Scientist: The target is a peptidase C1A papain C-terminal domain-containing protein from Bilateria, possibly just one domain of it: MMAEIQRGGPIACTIGATPKFELNYTSGVYSEKSNLAFNHIVSVSGWGIEKETNTEYWIVRNSWGEAWGERGWYRVVTSLFENGTGNDYNMAIEKECYYADPDVSNLD

The starting design is a 77-residue minibinder: DIPPAMLREVMETLAEAHREHKERLKGIPGQESEVTVVPTDDPYLFDVRFRAVVPPPGAKTEEDRIRTLYVRLRPKN

Predicted starting complex, target first:
């Protein structure tokens, strides 16, 4: 995921968004143990490491309005969280992702 | 597997993200365009159309307002 975001820019991923996330997230690097089937599509535009906790995160654009979250964005733990079990805590954002390959009408 | 109907939503999400970042989908007005995603017979290939809300200088027709990119969705795996 990181190499593709660096090379090609934002990618789109499915998430299993929970009611708790939707209603309660305001800011910060989110984690929540969950196991929902995917129900929402977001875009991932970057990643970083929060200095105080040394926690790796994705920078994610949501579509629930600019009043939600961090100006319409959120940060969520990567798969490295909790000794490599982070995919149980990030609404499965890494499970199924897609990138755009612009074909300027000359596909071979 | 994601349903083919949701692949259109995936493409719309990406087109908006790229428009905002002004990268791979260049050639459209960054803040004043309307995005339309038109599927093709291939479920992973789309016509992505950007319509300028403010007509470009010298624009006389609807076609003068529109830039079209052919974009393929590729799974990460």
């Amino acid at each position: 995921m990181m190499a593709e975001i660096q090379r090609g820019g934002p990618i789109a991923c499915t998430i299993g968004a929970t009611p708790k996330f939707e209603l309660n997230y305001t800011s910060g690097v989110y984690s929540e143990k969950s196991n929902l089937a995917f129900n929402h599509i977001v875009s991932v535009s970057g990643w970083g490491i929060e200095k105080e906790t040394n926690t790796e995160y994705w920078i994610v654009r949501n579509s629930w309005g600019e009043a939600w979250g961090e100006r319409g964005w959120y940060r969520v733990v990567t798969s490295l969280f909790e000794n490599g079990t982070g995919n149980d805590y990030n609404m499965a954002i890494e499970k199924e992702c897609y990138y755009a390959d612009p074909d300027v009408s000359n596909l071979d | 597997d994601i349903p083919p109907a949701m692949l259109r939503e995936v493409m719309e999400t990406l087109a908006e993200a790229h428009r905002e970042h002004k990268e791979r989908l260049k050639g459209i007005p960054g803040q004043e365009s309307e995005v339309t995603v038109v599927p093709t017979d291939d479920p992973y290939l789309f016509d992505v159309r950007f319509r300028a809300v403010v007509p470009p200088p010298g624009a006389k027709t609807e076609e003068d307002r529109i830039r079209t990119l052919y974009v393929r969705l590729r799974p990460k795996n």

What does the site look like?

Colleague: Every structure and outcome here is a prediction, with no binding measurements behind it. The binder's first helix lies across target Pro10, Ile11, Ala12, Phe38, Ile41 and Tyr98. Its third strand and the following loop run alongside target Cys97 to Asp101, joined by backbone hydrogen bonds.

Scientist: What happens with E16L and E20L in the binder's first helix?

Colleague: Glu16 grazes target Arg61, while Glu20 forms a salt bridge with it and touches target Trp73. The pair is computed to be unfavorable. No reliable pose emerges; losing the charge pairing may matter, but neither edit is isolated.

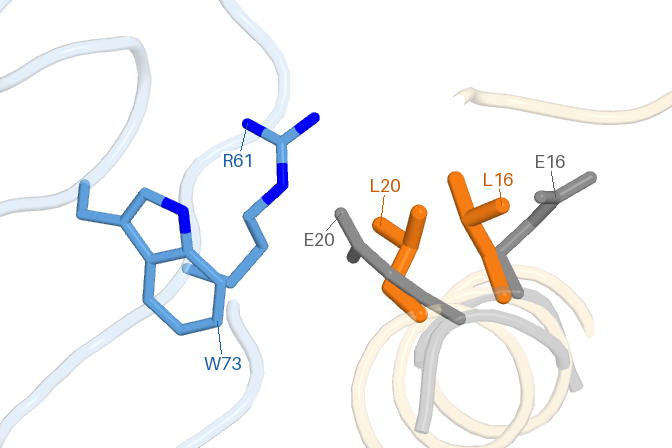
E16L and E20L near target Arg61 and Trp73, with old side chains gray, new ones orange and target residues blue. In every panel, a dashed line is a polar contact in that particular model; some don't hold up in repeat predictions, and the text doesn't count them.

Scientist: And D1S, at the binder's N-terminus?

Colleague: Asp1 has no stable contact with the target. This candidate is more likely to bind, by the model, and replaces the start as the working design. Ser1 makes no lasting contact either, so the reason is unclear.

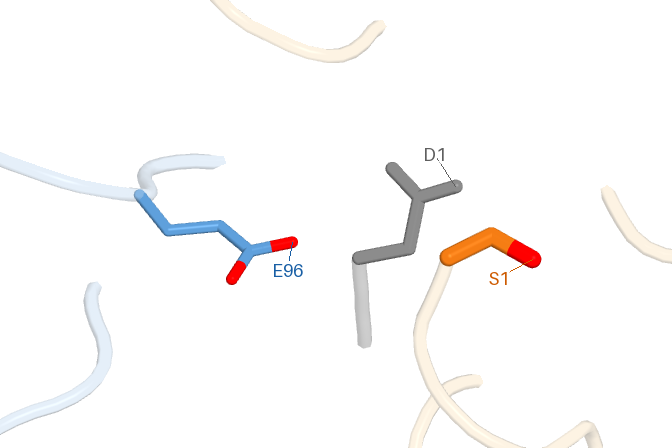
D1S near target Glu96.

Scientist: What about V71R, in the third strand?

Colleague: Val71 rests against target Ala100. The edit is computed to be unfavorable, and the binder can no longer be placed with confidence. A long, charged side chain probably suits this small nonpolar patch poorly.

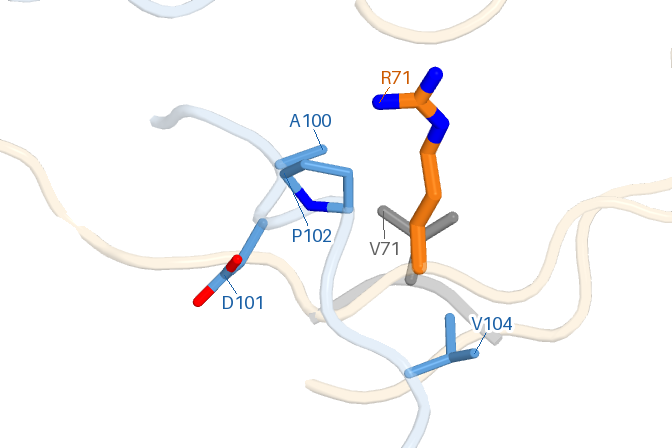
V71R with target Ala100, Asp101, Pro102 and Val104.

Scientist: How does K76V fare, in the loop after that strand?

Colleague: Lys76 touches target Met1, Cys97 and Tyr99, with a backbone hydrogen bond to Cys97. The edit is computed to be favorable and is kept. Valine retains all that and adds target Glu4, Ile11 and Tyr98, suggesting that a compact, nonpolar side chain nestles in better.

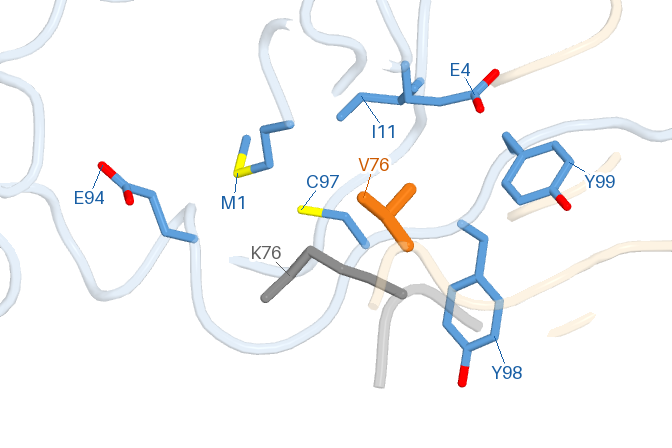
K76V among target Met1, Glu4, Ile11, Cys97, Tyr98 and Tyr99.

Scientist: And I2L, in the opening loop?

Colleague: Ile2 lies against target Phe38 and Tyr98. The edit is computed to be about neutral, so isoleucine stays. Leucine also reaches target Thr14 and Glu96, without evident benefit.

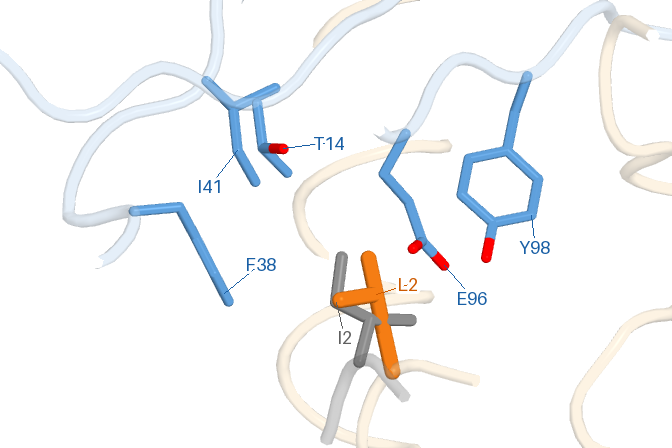
I2L with target Thr14, Phe38, Ile41, Glu96 and Tyr98.

Scientist: What do E9Q and R72K do together?

Colleague: In the helix, Glu9 touches target Ile41; in the strand, Arg72 pairs its backbone with target Asp101. By the model, binding is about as likely as before, and neither edit is kept. Gln9 only brushes Ile41, while Lys72 preserves the backbone bond, which needs no arginine side chain.

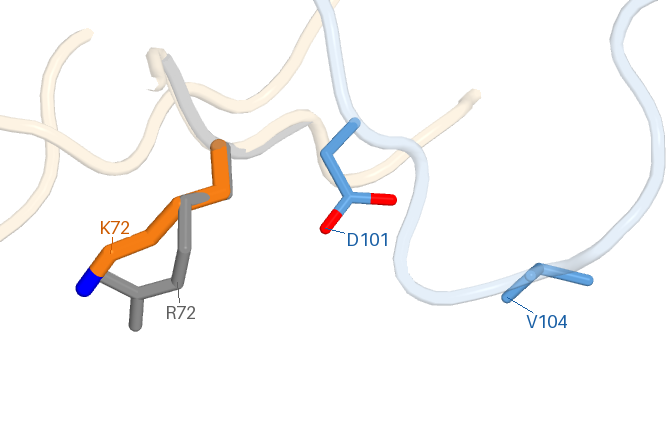
R72K near target Asp101 and Val104.

Scientist: What about L14F, midway along the helix?

Colleague: Leu14 sits among target Ile11, Ala12, Tyr99 and Ala100. This candidate is far less likely to bind, by the model. Phenylalanine adds target Tyr98, but binder Ala17 leaves target Pro10, and binder His18 loses both its hydrogen bond to that proline's backbone and its contact with target Gly9. The larger ring probably props the helix away.

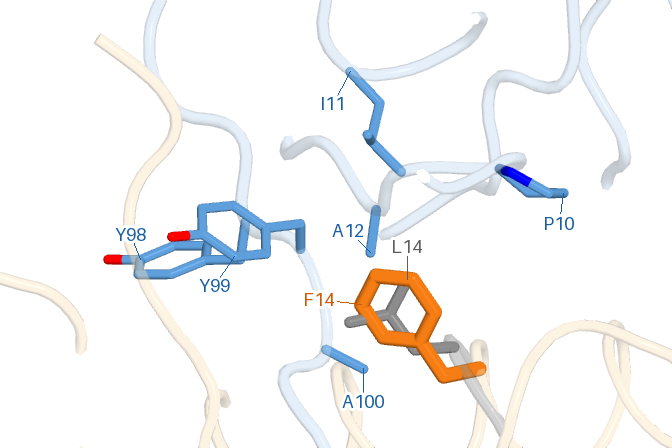
L14F among target Pro10, Ile11, Ala12, Tyr98, Tyr99 and Ala100.

Scientist: Suppose I2L comes with Y70R?

Colleague: Ile2 touches target Phe38 and Tyr98, and Tyr70, in the strand, shares a backbone hydrogen bond with target Asp103. The combination is computed to be favorable, and both edits enter the working design. Leu2 again adds target Thr14 and Glu96, and Arg70 keeps the bond. Since I2L alone is neutral, Y70R seems to matter, alone or jointly. Its charge may suit the nearby target aspartates, though no salt bridge appears.

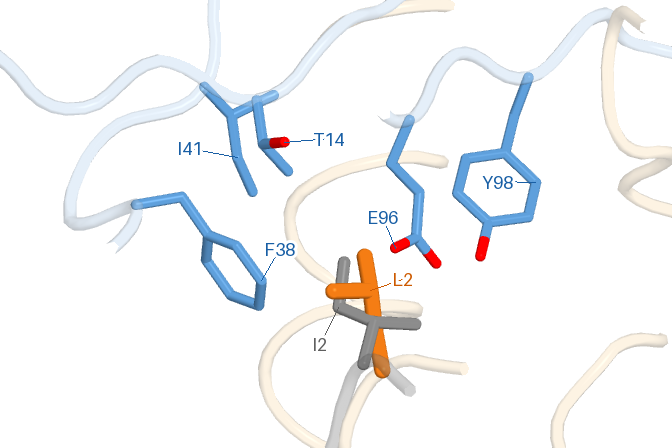
I2L beside target Thr14, Phe38, Glu96 and Tyr98.

Scientist: And S1A, back at the terminus?

Colleague: Ser1 lightly touches target Glu96 and Tyr98. By the model, the edit makes binding less likely. Alanine skims only Glu96, but such faint contacts hardly explain the result.

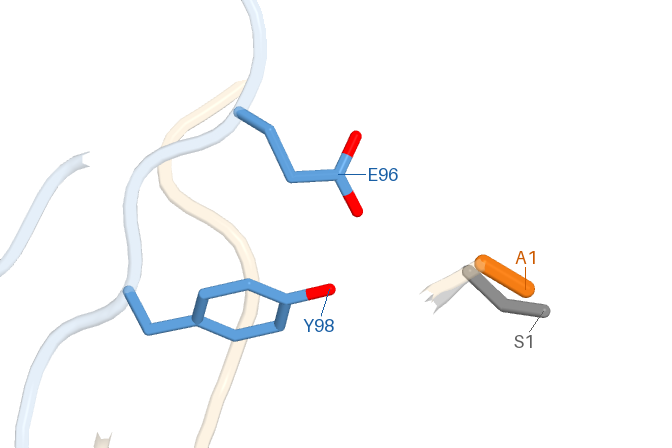
S1A near target Glu96 and Tyr98.

Scientist: How about L2F with R72P?

Colleague: Leu2 contacts target Thr14, Phe38, Glu96 and Tyr98, and Arg72 has its backbone bond to target Asp101. Together they are computed to be unfavorable edits. Phe2 keeps the same partners, but Pro72 loses that bond, and binder Arg70 loses its bond to target Asp103. Proline has no amide hydrogen to donate and plausibly disrupts the strand pairing, though the two effects aren't separated.

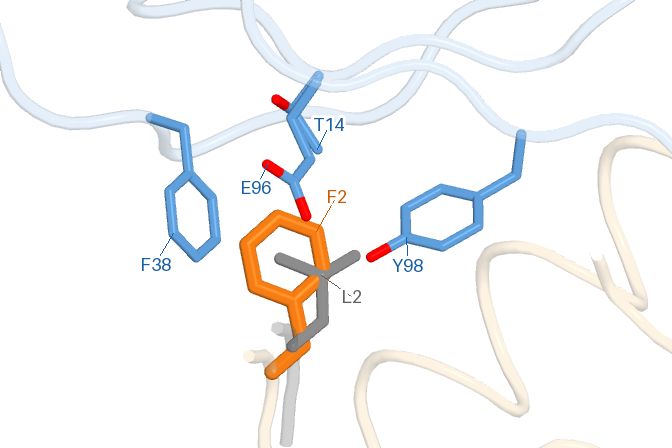
L2F with target Thr14, Phe38, Glu96 and Tyr98.

Scientist: What does R70G do in the strand?

Colleague: Arg70 bonds to target Asp103 through the backbone. With glycine, the candidate is less likely to bind, by the model. The bond survives, but binder Leu25 loses contact with target Pro102. Glycine's flexibility may loosen the strand.

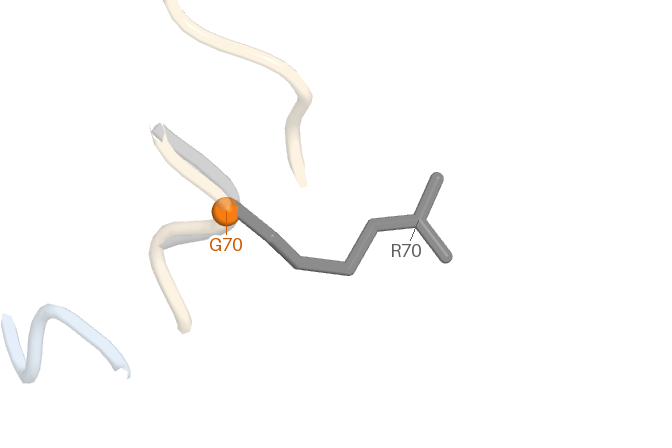
R70G, with no target residue close enough to draw.

Scientist: And T13L, in the helix?

Colleague: Thr13 lies against target Ala12, Ile41, Val42 and Ser43. Leucine here is computed to be unfavorable. It meets the same residues, so the contacts give no clear reason; it may simply be too bulky.

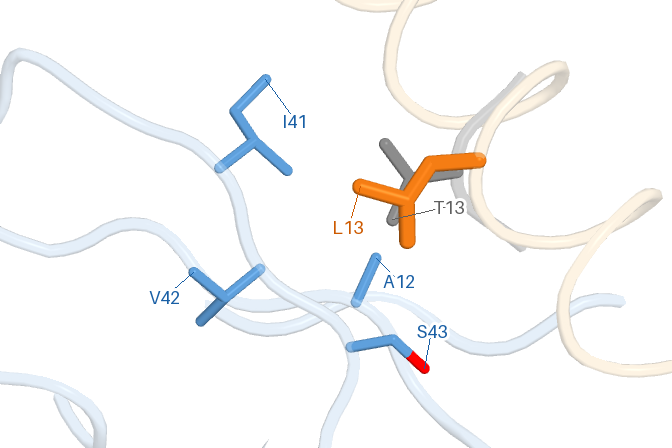
T13L against target Ala12, Ile41, Val42 and Ser43.

Scientist: How does L14F fare in the current working design?

Colleague: Leu14 still touches target Ile11, Ala12, Tyr99 and Ala100. The edit is computed to be strongly unfavorable. Once more the ring reaches target Tyr98 while binder Ala17 and His18 lose contacts at target Gly9 and Pro10, which supports a size limit here.

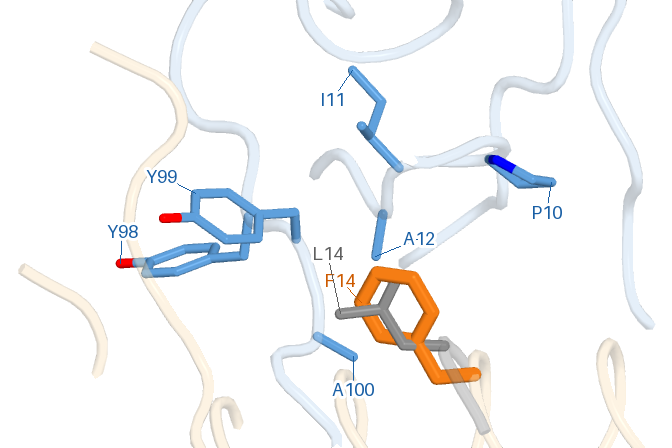
L14F with target Pro10 to Ala12 and Tyr98 to Ala100.

Scientist: What about K22F, farther along the helix?

Colleague: Lys22 has no persistent target partner. The model makes this candidate more likely to bind, and it becomes the working design. Phe22 just brushes target Ala100 and Pro102, while binder Glu20 loses its salt bridge to target Arg61 and binder His21 leaves target Pro10. The ring may shield some nonpolar surface, but the contacts offer little explanation.

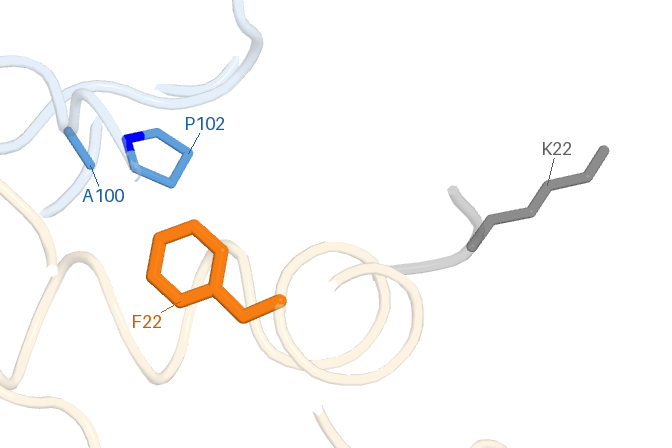
K22F near target Ala100 and Pro102, with the old binder laid onto the new pose.

Scientist: And L69Y, in the third strand?

Colleague: Leu69 rests on target Pro102. Binding is much less likely, by the model. Tyrosine meets target Val104 instead, and binder Leu25 also loses Pro102. The larger, more polar side chain probably upsets the packing around that proline.

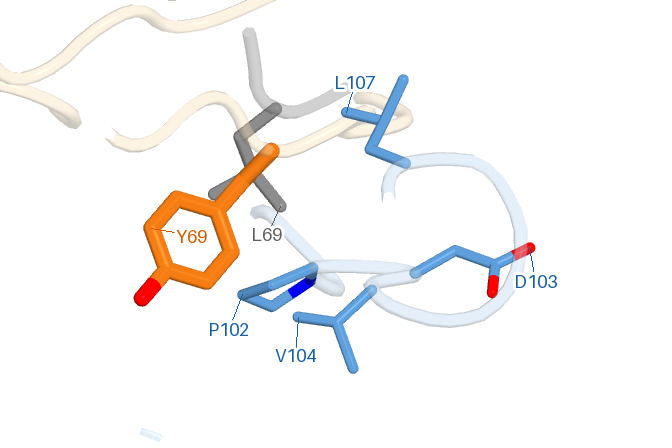
L69Y near target Pro102, Asp103, Val104 and Leu107.

Scientist: What happens with R70H and V71Y?

Colleague: Arg70 has its backbone bond to target Asp103, and Val71 covers target Ala100 and Pro102. This pair is computed to be highly unfavorable. His70 keeps the bond and Tyr71 adds target Asp101, but that aspartate loses its backbone bond with binder Arg72 and its salt bridge with binder Arg74. Crowding at position 71 would fit V71R too, although histidine may contribute.

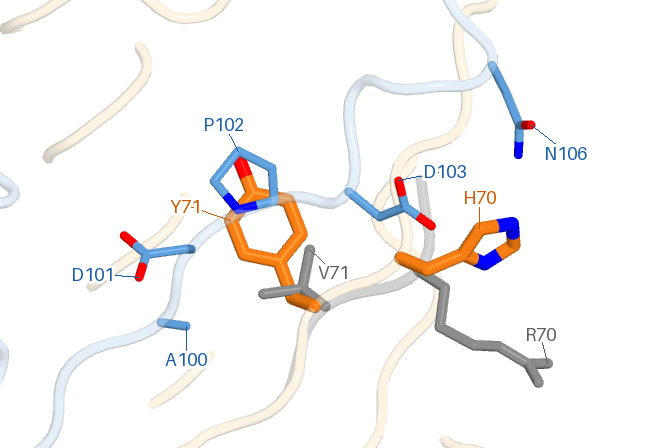
R70H and V71Y beside target Ala100, Asp101, Pro102 and Asp103.

Scientist: And K26L with R70V?

Colleague: Lys26, in the helix, hydrogen-bonds to the backbone of target Asn106 and forms a salt bridge with target Asp108; Arg70 pairs with target Asp103. The edits are computed to be favorable, and both are kept. Leu26 trades those polar links for a light touch on target Leu107. Val70 holds the backbone bond and also presses against Asp103. Valine's preference for strands may help, but neither edit can be credited alone.

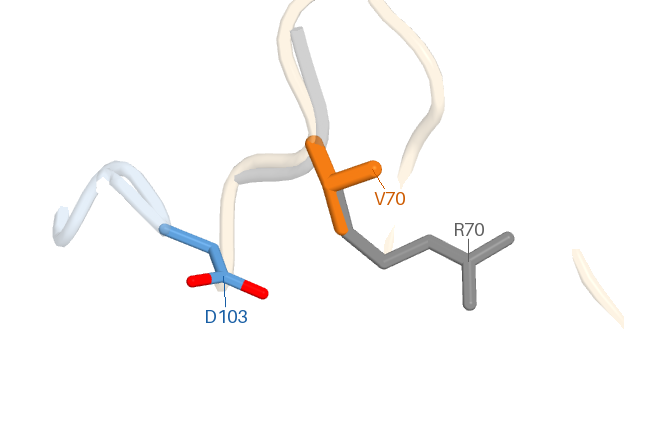
R70V beside target Asp103.

Scientist: Which candidate ranks highest overall?

Colleague: That one, carrying D1S, I2L, K22F, K26L, Y70V and K76V relative to the start. It is far more likely to bind than the start, by the model, and its interface is predicted with confidence: SLPPAMLREVMETLAEAHREHFERLLGIPGQESEVTVVPTDDPYLFDVRFRAVVPPPGAKTEEDRIRTLVVRLRPVN

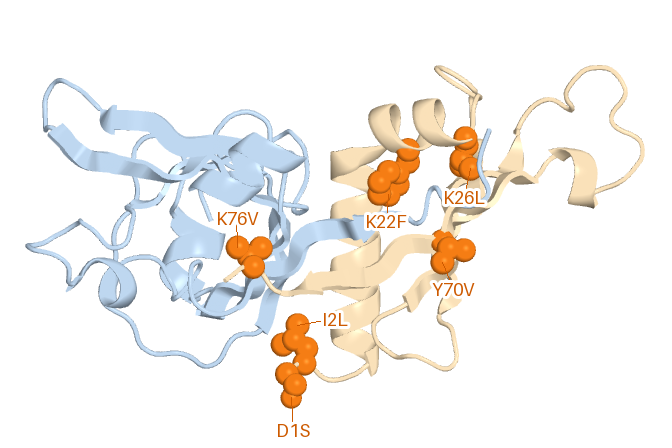
The whole final complex, with the target pale blue, the binder pale orange and side chains that differ from the start as orange spheres.

Scientist: So what does this target want from a binder?

Colleague: The predictions favor a largely nonpolar face beside a paired strand. Binder Leu2, Met6, Leu7 and Val10 cover target Phe38, Ile41 and Tyr98. Modest side chains suit binder positions 13 and 14, threonine and leucine respectively, with Ala17 and His18 seated at target Pro10.

Binder positions 70, 72, 74 and 76 make backbone bonds to target Asp103, Asp101, Tyr99 and Cys97, and binder Arg74 adds a salt bridge to Asp101. Aliphatic side chains are favored at binder Leu69, Val71 and Val76. Ser1 and Phe22 are also favored in the binder, as are Leu26 and Val70 together, for less certain reasons.

The predictions argue against aromatic rings at binder positions 14 and 69, leucine at 13, large side chains at 71, glycine at 70, probably proline at 72, and replacing both Glu16 and Glu20 with leucine.